# Side-chain swaps in a minibinder against a C_GCAxxG_C_C family protein

The target is a C_GCAxxG_C_C family protein.

Target sequence: MTHKDKALSLFSQGFHCSQAVLGAFAEELGISDELALSVSGSFGGGMRNGEVCGACTGALMAIGLKYRFTKADDISSKEKNNAVTSEFMRKFKEKNGSFLCRELLGYDLSDPKQQAEAREKCMFTEFCPKMVASAVETAEELMNE

Starting minibinder sequence: GESPAEREAREERARELRAEAMLIFLALFDELAPGASEEKKAEAYARFFKARKKITDDDSFEKIRKEIEEIFEEIFG

Folding the sequences together gives this model.
């Protein structure tokens, strides 16, 4: 099962795009599925404010686990993590036109009325999976899976 | 003079048109972009987002479709 297949499966089960993307990489990054879903759960809907796309934040959490910076004086690890993070966001924006949830969708999901509108227009089934897939592919390219 | 209710209706229609624009774009993208370079795919998205930001409640589905088709013609034609 590819990372993309796993991410799309998690998303189809009702998990947020952030949970889908991080969850797809959890096993190989050495964390449990429960931990992956727990830490990523609050990033859906652009952190519930139409901000950074959950697919992006899920990918950044995976990148953080791959290029760990856990000791404050480890400048080499800090610089590597920063570089991969910056490149991910640049490539995602290049491929998709934006990394902001409200710009990608055209709806601000912090507004319950706009969330209902997005659901009625089938954006969560017809659009969001493409952002999940794009984030997984971009993360794979940078992590050299 | 626009009432709050009239502004809400206008904004809702504009959001609906922008969502329809995105779905049209994705359908054409799936049809016309396979095999294209990442650079051309990125250009299609960039031009689409610029066009979508200009969509207002005064636009029509037909006009939006034509504008999206022109983007694809210019990039992939």
């Amino acid at each position: 099962m590819t990372h993309k297949d796993k991410a799309l499966s998690l998303f189809s089960q009702g998990f947020h795009c952030s949970q889908a993307v991080l969850g797809a990489f959890a096993e190989e990054l050495g964390i449990s599925d429960e931990l992956a879903l727990s830490v990523s759960g609050s990033f859906g809907g652009g952190m519930r404010n139409g901000e950074v796309c959950g697919a992006c934040t899920g990918a950044l959490m995976a990148i953080g686990l791959k290029y760990r910076f856990t000791k404050a004086d480890d400048i080499s690890s800090k610089e590597k993590n920063n570089a991969v993070t910056s490149e991910f966001m640049r490539k995602f924006k290049e491929k998709n036109g934006s990394f902001l949830c409200r710009e990608l969708l055209g709806y601000d999901l912090s507004d319950p009325k706009q969330q209902a509108e997005a659901r009625e227009k089938c954006m969560f089934t017809e659009f969001c999976p493409k952002m999940v897939a794009s984030a997984v592919e971009t993360a794979e390219e940078l992590m050299n899976e | 003079g626009e009432s709050p209710a009239e502004r809400e209706a206008r904004e809702e229609r504009a959001r609906e048109l922008r969502a329809e624009a995105m779905l049209i774009f994705l359908a054409l993208f799936d049809e016309l972009a396979p095999g294209a370079s990442e650079e051309k795919k990125a250009e299609a998205y960039a031009r689409f987002f610029k066009a979508r930001k200009k969509i207002t409640d005064d636009d029509s589905f037909e006009k939006i479709r034509k504008e999206i088709e022109e983007i694809f013609e210019e990039i992939f034609g």

Every structure here is predicted, and every verdict on binding is computed from those models rather than measured.

## p.Ala42Lys

What happens when a small alanine on the binder's second helix becomes a long, charged lysine? p.Ala42Lys ranks lower than the parent sequence, meaning the best design so far, and is set aside. Ala42 rests against the target's Glu94, so a positive charge looks like a natural partner. The variant cannot be placed reliably on the target, however, and the contacts leave the decline unexplained.

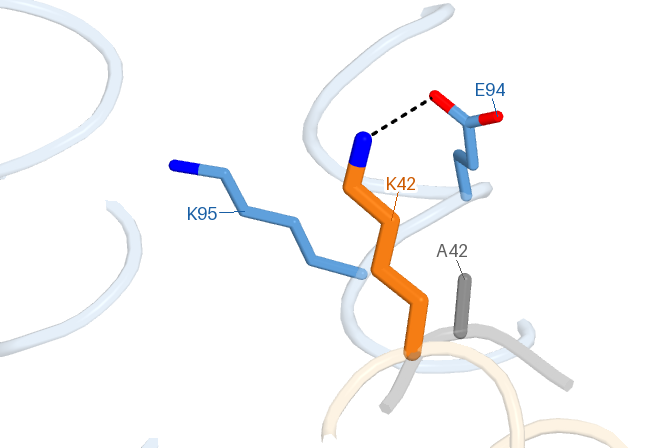
p.Ala42Lys beside target Glu94 and Lys95, with the old side chain in gray, the new one in orange and target residues in blue. Throughout, dashed lines are the polar contacts of just the one model drawn; the text follows the consensus of the predictions, so the two can differ.

## p.Arg15Asn and p.Ala19Leu

How does the first helix take p.Arg15Asn together with p.Ala19Leu? The pair underperforms in silico and is dropped. In the parent sequence, Arg15 lies against target Tyr107 and Gln114 and forms a salt bridge with Glu117, while Ala19 touches target Tyr107 and Lys121. The variant's position is uncertain. Asparagine lacks arginine's reach and charge, and leucine may crowd its site, so either swap could be responsible.

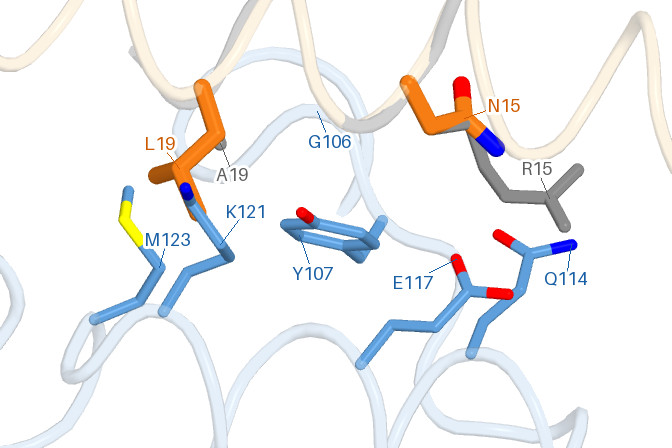
p.Arg15Asn and p.Ala19Leu laid onto the parent's pose, near target Tyr107, Gln114, Glu117 and Lys121.

## p.Glu20Gln and p.Leu26Tyr

What about p.Glu20Gln with p.Leu26Tyr, farther along that helix? The predicted effect is negative, so the parent sequence stays. Binder Glu20 pairs with the target's Lys121, and binder Leu26 leans on target Phe127 and Lys130. No dependable arrangement emerges for the variant. Neutral glutamine cannot keep the salt bridge, and tyrosine may be too bulky, but their effects cannot be separated.

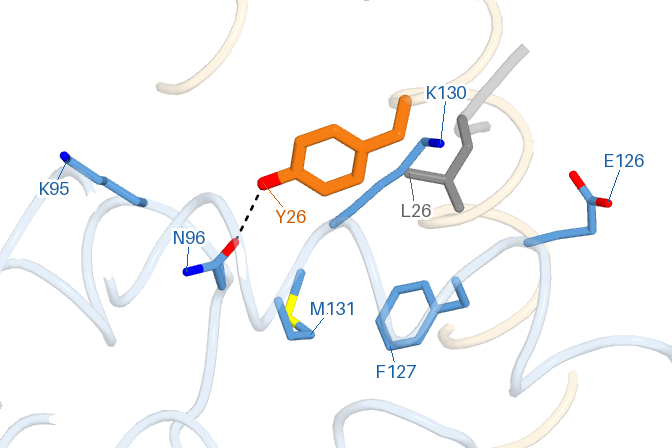
p.Leu26Tyr among target residues including Glu126, Phe127, Lys130 and Met131.

## p.Glu12Lys

What does a charge reversal early in the first helix do? With p.Glu12Lys the modelled interaction gets stronger, and this variant becomes the parent sequence. Glu12 forms a salt bridge with target Lys113, but it also sits against the negatively charged target Glu117. Lys12 gives up the bridge and still touches Glu117, while binder Leu23 gains contact with target Glu126. Removing the repulsion between neighbouring acids probably outweighs the lost pairing.

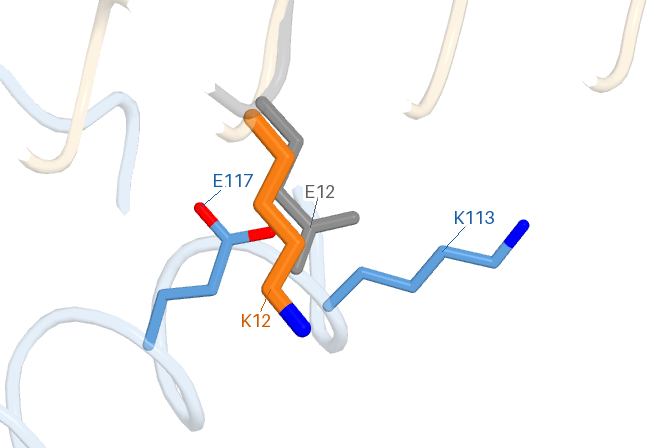
p.Glu12Lys with target Lys113 and Glu117.

## p.Leu23Tyr and p.Asp30Trp

How does the design fare with aromatic rings added to the first helix by p.Leu23Tyr and p.Asp30Trp? It ranks far lower, and neither swap is kept. Leu23 nestles against target Met123 and Glu126, and binder Asp30 makes a salt bridge with target Lys130. The model gives no trustworthy placement for the new rings. Lost charge pairing, excess bulk or both could account for the fall.

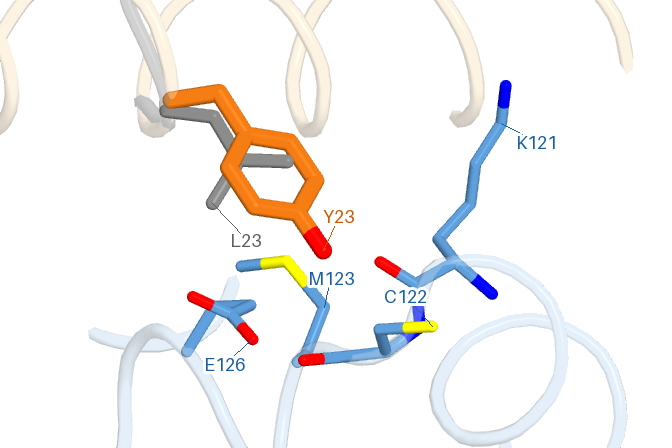
p.Leu23Tyr laid onto the parent's pose, near target Lys121, Met123 and Glu126.

## p.Arg15Glu and p.Leu26Tyr

What if another charge reversal, p.Arg15Glu, accompanies p.Leu26Tyr? The combination is predicted to be very harmful and is discarded. Its contacts cannot be read with confidence, but glutamate would put a negative charge where Arg15 pairs with target Glu117, plausibly turning attraction into repulsion. Tyrosine again replaces the leucine beside target Phe127 and Lys130. It is never tried alone, so its share is unknown.

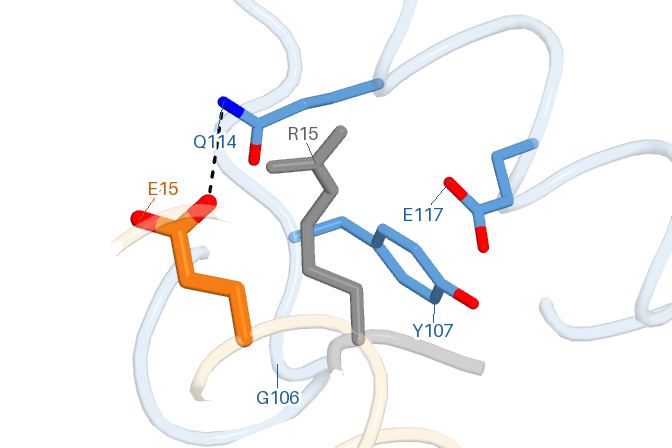
p.Arg15Glu with target Gly106, Tyr107, Gln114 and Glu117.

## p.Ile75Val

Does trimming a side chain on the third helix matter? p.Ile75Val is predicted to be harmless, ranking about level with the parent sequence, which stays in place. Neither residue keeps steady contact with the target, which probably explains the tie. Elsewhere, binder Glu20 settles against target Lys121, while binder Met22 and Phe49 lose touch with target Met123 and Leu104, respectively. Modelled contacts can evidently shift without moving the ranking.

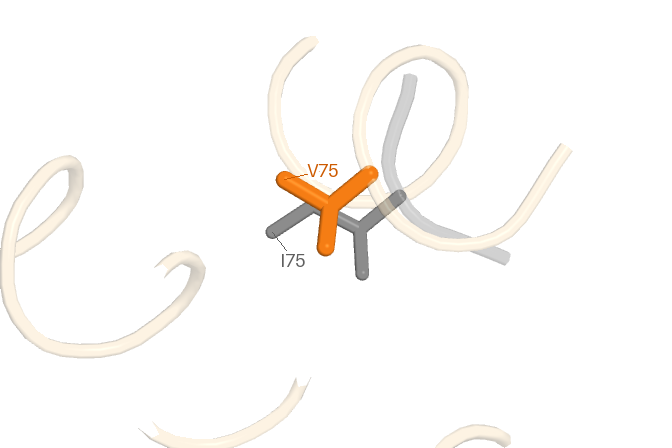
p.Ile75Val, with no target residue close enough to be drawn.

## p.Leu26Gln

How does a polar side chain do in place of a hydrophobic one on the first helix? p.Leu26Gln outperforms the parent sequence in silico and is carried forward. Gln26 touches the same target residues as leucine, Phe127 and Lys130. Its amide may better suit a site that combines a ring with a charge, although no new hydrogen bond appears.

The shifts seen with p.Ile75Val recur, so they are unlikely to explain the gain. In addition, binder Met22 reaches target Leu104 and binder Tyr45 reaches target Gly97, which may contribute.

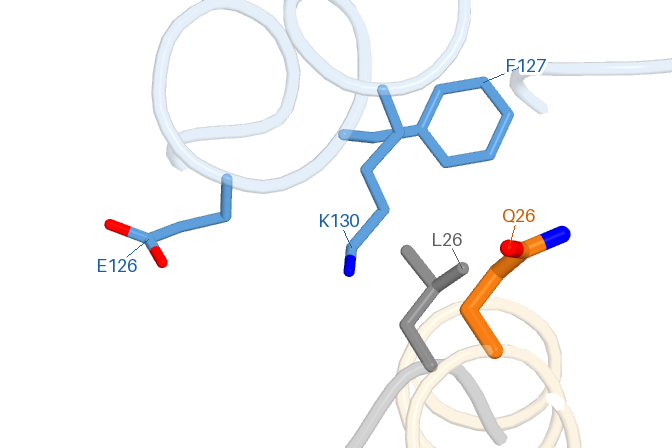
p.Leu26Gln with target Glu126, Phe127 and Lys130.

## p.Met22Val

What follows when a flexible methionine on the first helix becomes a short, branched valine? The modelled interaction gets weaker with p.Met22Val, so methionine stays. Met22 spans target Leu104 and Phe127, whereas Val22 keeps Phe127 and exchanges Leu104 for Met123. Valine may fill this hydrophobic patch less well, and it is also generally less favorable in a helix.

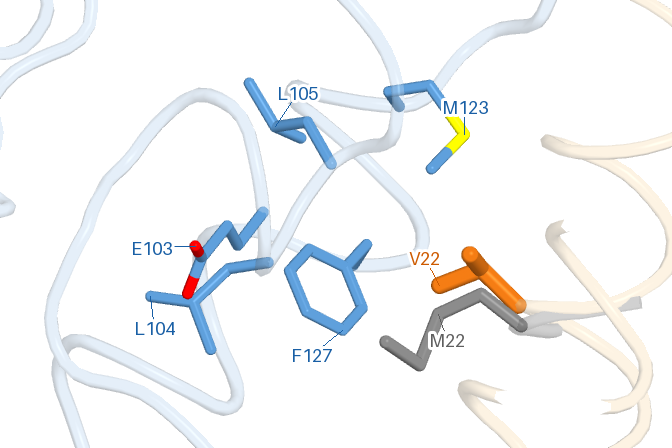
p.Met22Val near target Leu104, Met123 and Phe127.

## p.Phe29Lys and p.Ile64Val

What comes of pairing p.Phe29Lys on the first helix with p.Ile64Val on the third? The predicted effect is positive, and both enter the parent sequence. Phe29 only grazes target Lys95, Lys29 has no lasting target contact, and binder position 64 has none before or after. Binder Glu38 does gain contact with target Lys95. The contacts offer little explanation, and neither swap can take the credit alone.

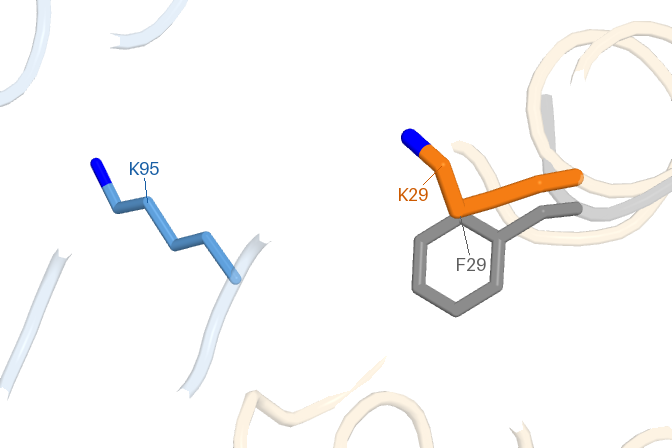
p.Phe29Lys with target Lys95.

## p.Leu23Lys and p.Phe49Trp

Where does a variant land with p.Leu23Lys on the first helix and p.Phe49Trp on the second? It ranks far lower and is not kept. Lys23 retains leucine's contact with target Met123, forms a salt bridge with Glu126 and hydrogen-bonds to the backbone of Lys121, but it also brings its charge close to that target lysine's own.

Trp49 touches target Ser98 and Glu103, where Phe49 touches Gly97 and Ser98, and binder Ala19 loses target Lys121. Repulsion or the larger ring may cost more than the new polar bonds return.

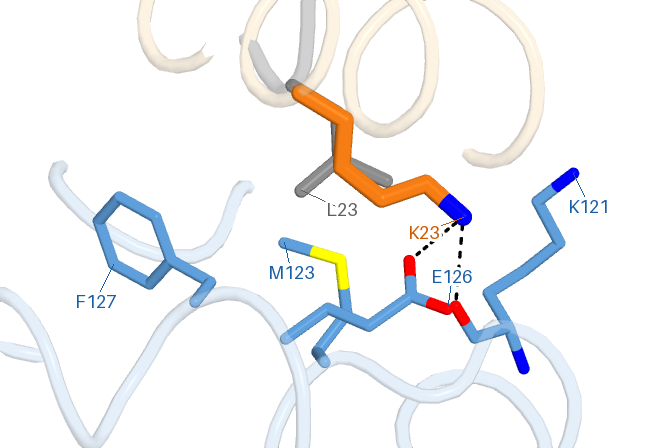
p.Leu23Lys with target Lys121, Met123, Glu126 and Phe127.

## p.Ala19Thr and p.Tyr45His

What is the effect of p.Ala19Thr on the first helix with p.Tyr45His on the second? The modelled interaction gets much weaker, and the parent sequence stands. Ala19 by now fits against target Tyr107, Lys121 and Met123. Threonine loses Lys121 and hydrogen-bonds to the backbone of target Leu105.

Tyr45 lies along target Lys95, Asn96 and Gly97, while histidine rests on the latter two and bonds to the backbone of Lys95 and Asn96. Among other shifts, binder Glu16 and Glu38 lose target Lys121 and Glu94, respectively. The added hydrogen bonds apparently fail to make up for disturbed packing.

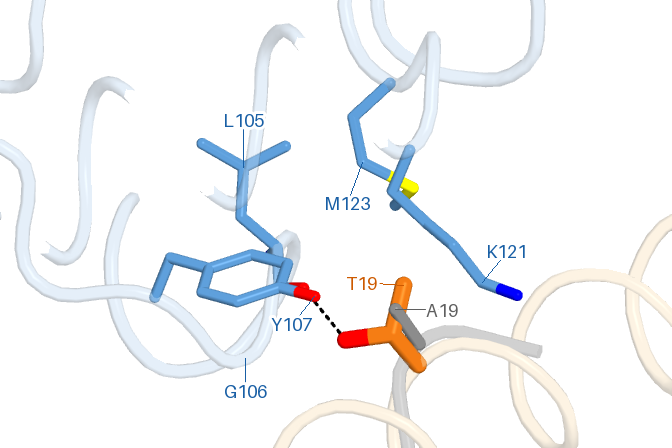
p.Ala19Thr near target Leu105, Tyr107, Lys121 and Met123.

## p.Ala19Trp and p.Tyr45Ser

And if one of those positions grows while the other shrinks, through p.Ala19Trp and p.Tyr45Ser? This variant underperforms by a wide margin in silico and is dropped. Trp19 gains target Leu105 and Phe127 but leaves Tyr107, and Ser45 replaces tyrosine's packing with a hydrogen bond to the backbone of target Lys95.

Binder Glu20 loses its salt bridge with target Lys121, and binder Met22 and Leu23 part from target Leu104 and Met123, respectively. Tryptophan may be wedging the surfaces apart, though serine could share the blame.

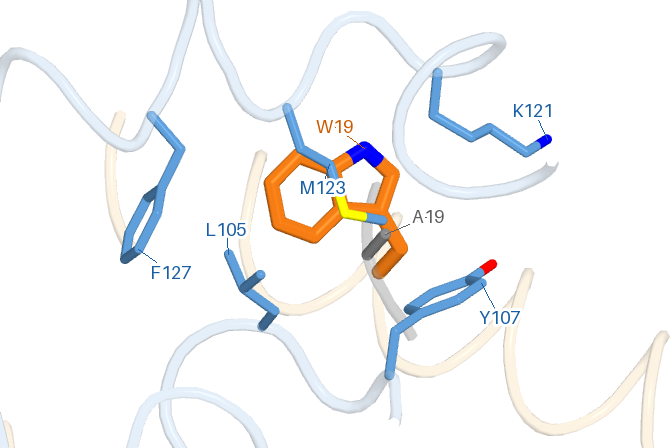
p.Ala19Trp with target Leu105, Tyr107, Lys121, Met123 and Phe127.

## p.Tyr45Met and p.Phe49Met

How does the second helix respond when p.Tyr45Met and p.Phe49Met replace rings with flexible chains? Together they are predicted to be helpful, and both are carried forward. Met45 preserves tyrosine's contacts with target Lys95, Asn96 and Gly97, while Met49 keeps target Gly97 and lets go of Ser98.

Binder Met22 also loses target Leu104, and binder Glu38 loses target Glu94 and Lys95, so added contact cannot explain the gain. Methionine may simply adapt better to this stretch, where a target helix runs into a loop.

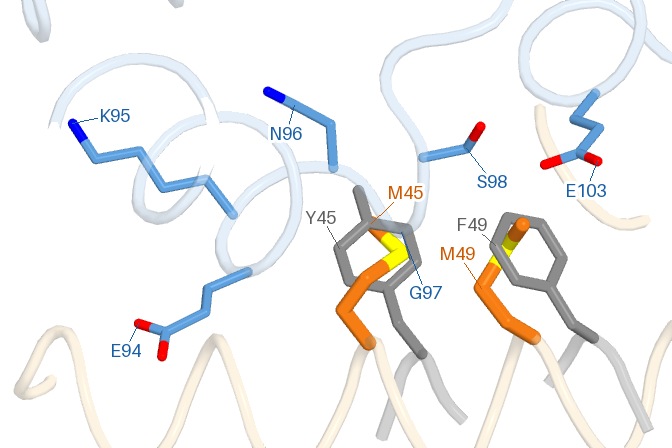
p.Tyr45Met and p.Phe49Met near target Lys95, Asn96, Gly97 and Ser98.

## p.Lys12Gln and p.Ala42Lys

What does p.Ala42Lys do in this newer background, alongside p.Lys12Gln? The predicted effect is about neutral, and the parent sequence is retained. Gln12 touches target Glu117 just as lysine does, and Lys42 adds a salt bridge to alanine's contact with target Glu94. Binder Lys29 and Arg52 gain hydrogen bonds to the target's backbone, but binder Glu8 approaches the like-charged target Glu117.

Gains and losses may cancel. Since p.Ala42Lys alone ranks lower in the starting design, its effect may also depend on the surrounding sequence.

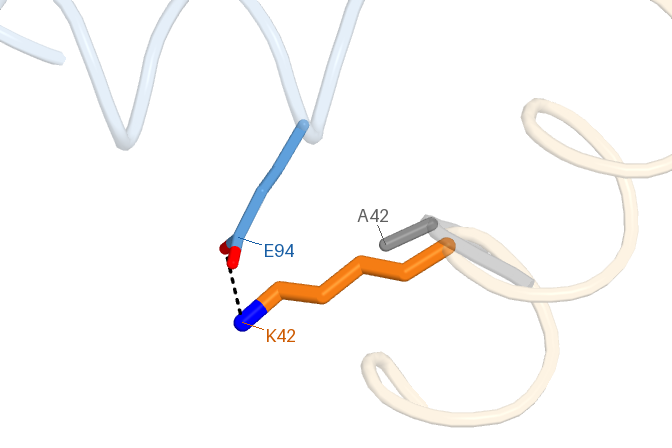
p.Ala42Lys with target Glu94.

## p.Met22Phe

How does an aromatic ring compare with methionine at binder position 22? p.Met22Phe ranks lower and is left behind. Phe22 keeps methionine's contact with target Phe127 and adds Leu104. Binder Leu23 also reaches target Phe127, and binder Arg52 bonds to the backbone of target Leu104. These gains do not explain the decline. With valine also ranking lower, the site seems to prefer a flexible, unbranched chain.

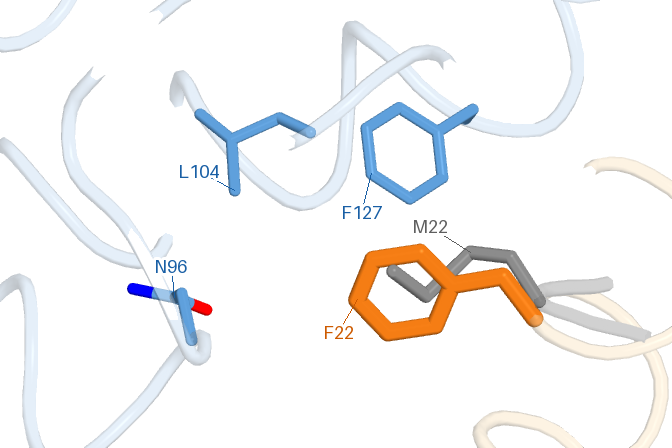
p.Met22Phe with target Asn96, Leu104 and Phe127.

## p.Glu38Lys

What does reversing a charge near the start of the second helix bring? p.Glu38Lys leaves the ranking essentially unchanged and is not adopted. Glu38 only brushes target Lys95, and Lys38 makes equally faint contact with target Glu141. This position probably lies too far toward the rim for its charge to count.

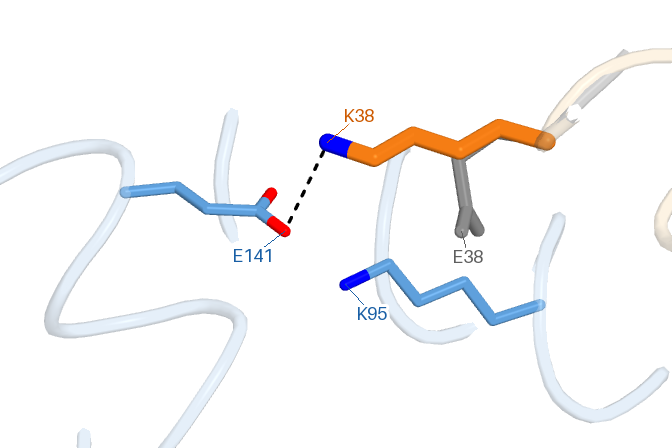
p.Glu38Lys with target Lys95 and Glu141.

## p.Ala19Phe

What happens when binder position 19 changes on its own? p.Ala19Phe is predicted to be very harmful, and alanine stays. The ring keeps alanine's contacts with target Tyr107, Lys121 and Met123 and adds Phe127. However, binder Glu20 loses its salt bridge with target Lys121, and binder Leu23 loses target Met123. The same losses accompany tryptophan, suggesting that bulk here displaces the neighbours.

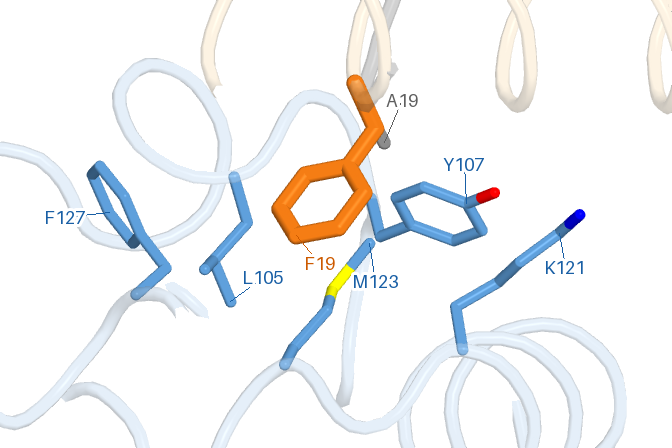
p.Ala19Phe with target Leu105, Tyr107, Lys121, Met123 and Phe127.

## The resulting design and the target's preferences

The best design overall carries p.Glu12Lys, p.Leu26Gln, p.Phe29Lys, p.Tyr45Met, p.Phe49Met and p.Ile64Val, and it ranks far higher than the start, with a confidently predicted interface.

Final sequence: GESPAEREAREKRARELRAEAMLIFQALKDELAPGASEEKKAEAMARFMKARKKITDDDSFEKVRKEIEEIFEEIFG

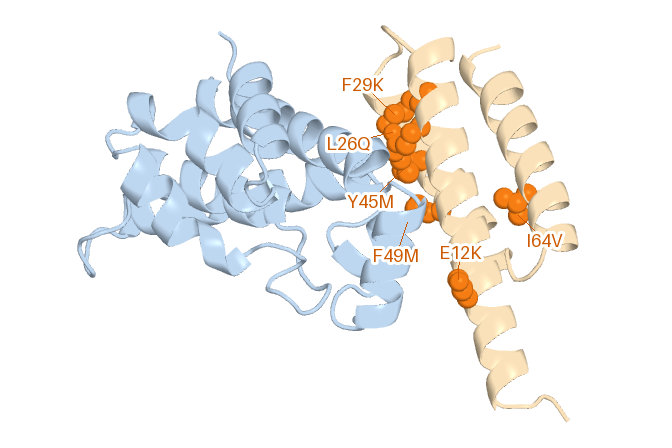
The whole final complex, with the target in pale blue, the binder in pale orange and side chains that differ from the start as orange spheres.

So what does this target want from a binder? The predictions favor a first helix that carries most of the interface, with a small alanine at position 19 against target Tyr107, Lys121 and Met123. Beside it they favor flexible Met22 on target Phe127, aliphatic Leu23 on target Met123 and Glu126, and polar Gln26 by target Phe127 and Lys130.

Around this center, binder Glu8, Arg15, Glu20 and Asp30 pair with target Lys113, Glu117, Lys121 and Lys130, respectively, and binder position 12 does better with lysine than glutamate. On the second helix, methionines at 45 and 49 are favored as a pair along target Lys95 to Gly97, flanked by Ala42 on target Glu94 and Arg52 on the backbone of target Glu103.

The predictions argue most directly against bulk at binder position 19, valine or phenylalanine at 22, and an acid facing target Glu117. Replacing binder Leu23 or giving up the salt bridges at 15, 20 and 30 also looks unfavorable, though that evidence comes from paired swaps. Throughout, the models tend to favor preserving the fit of neighbouring side chains over adding contacts at their expense.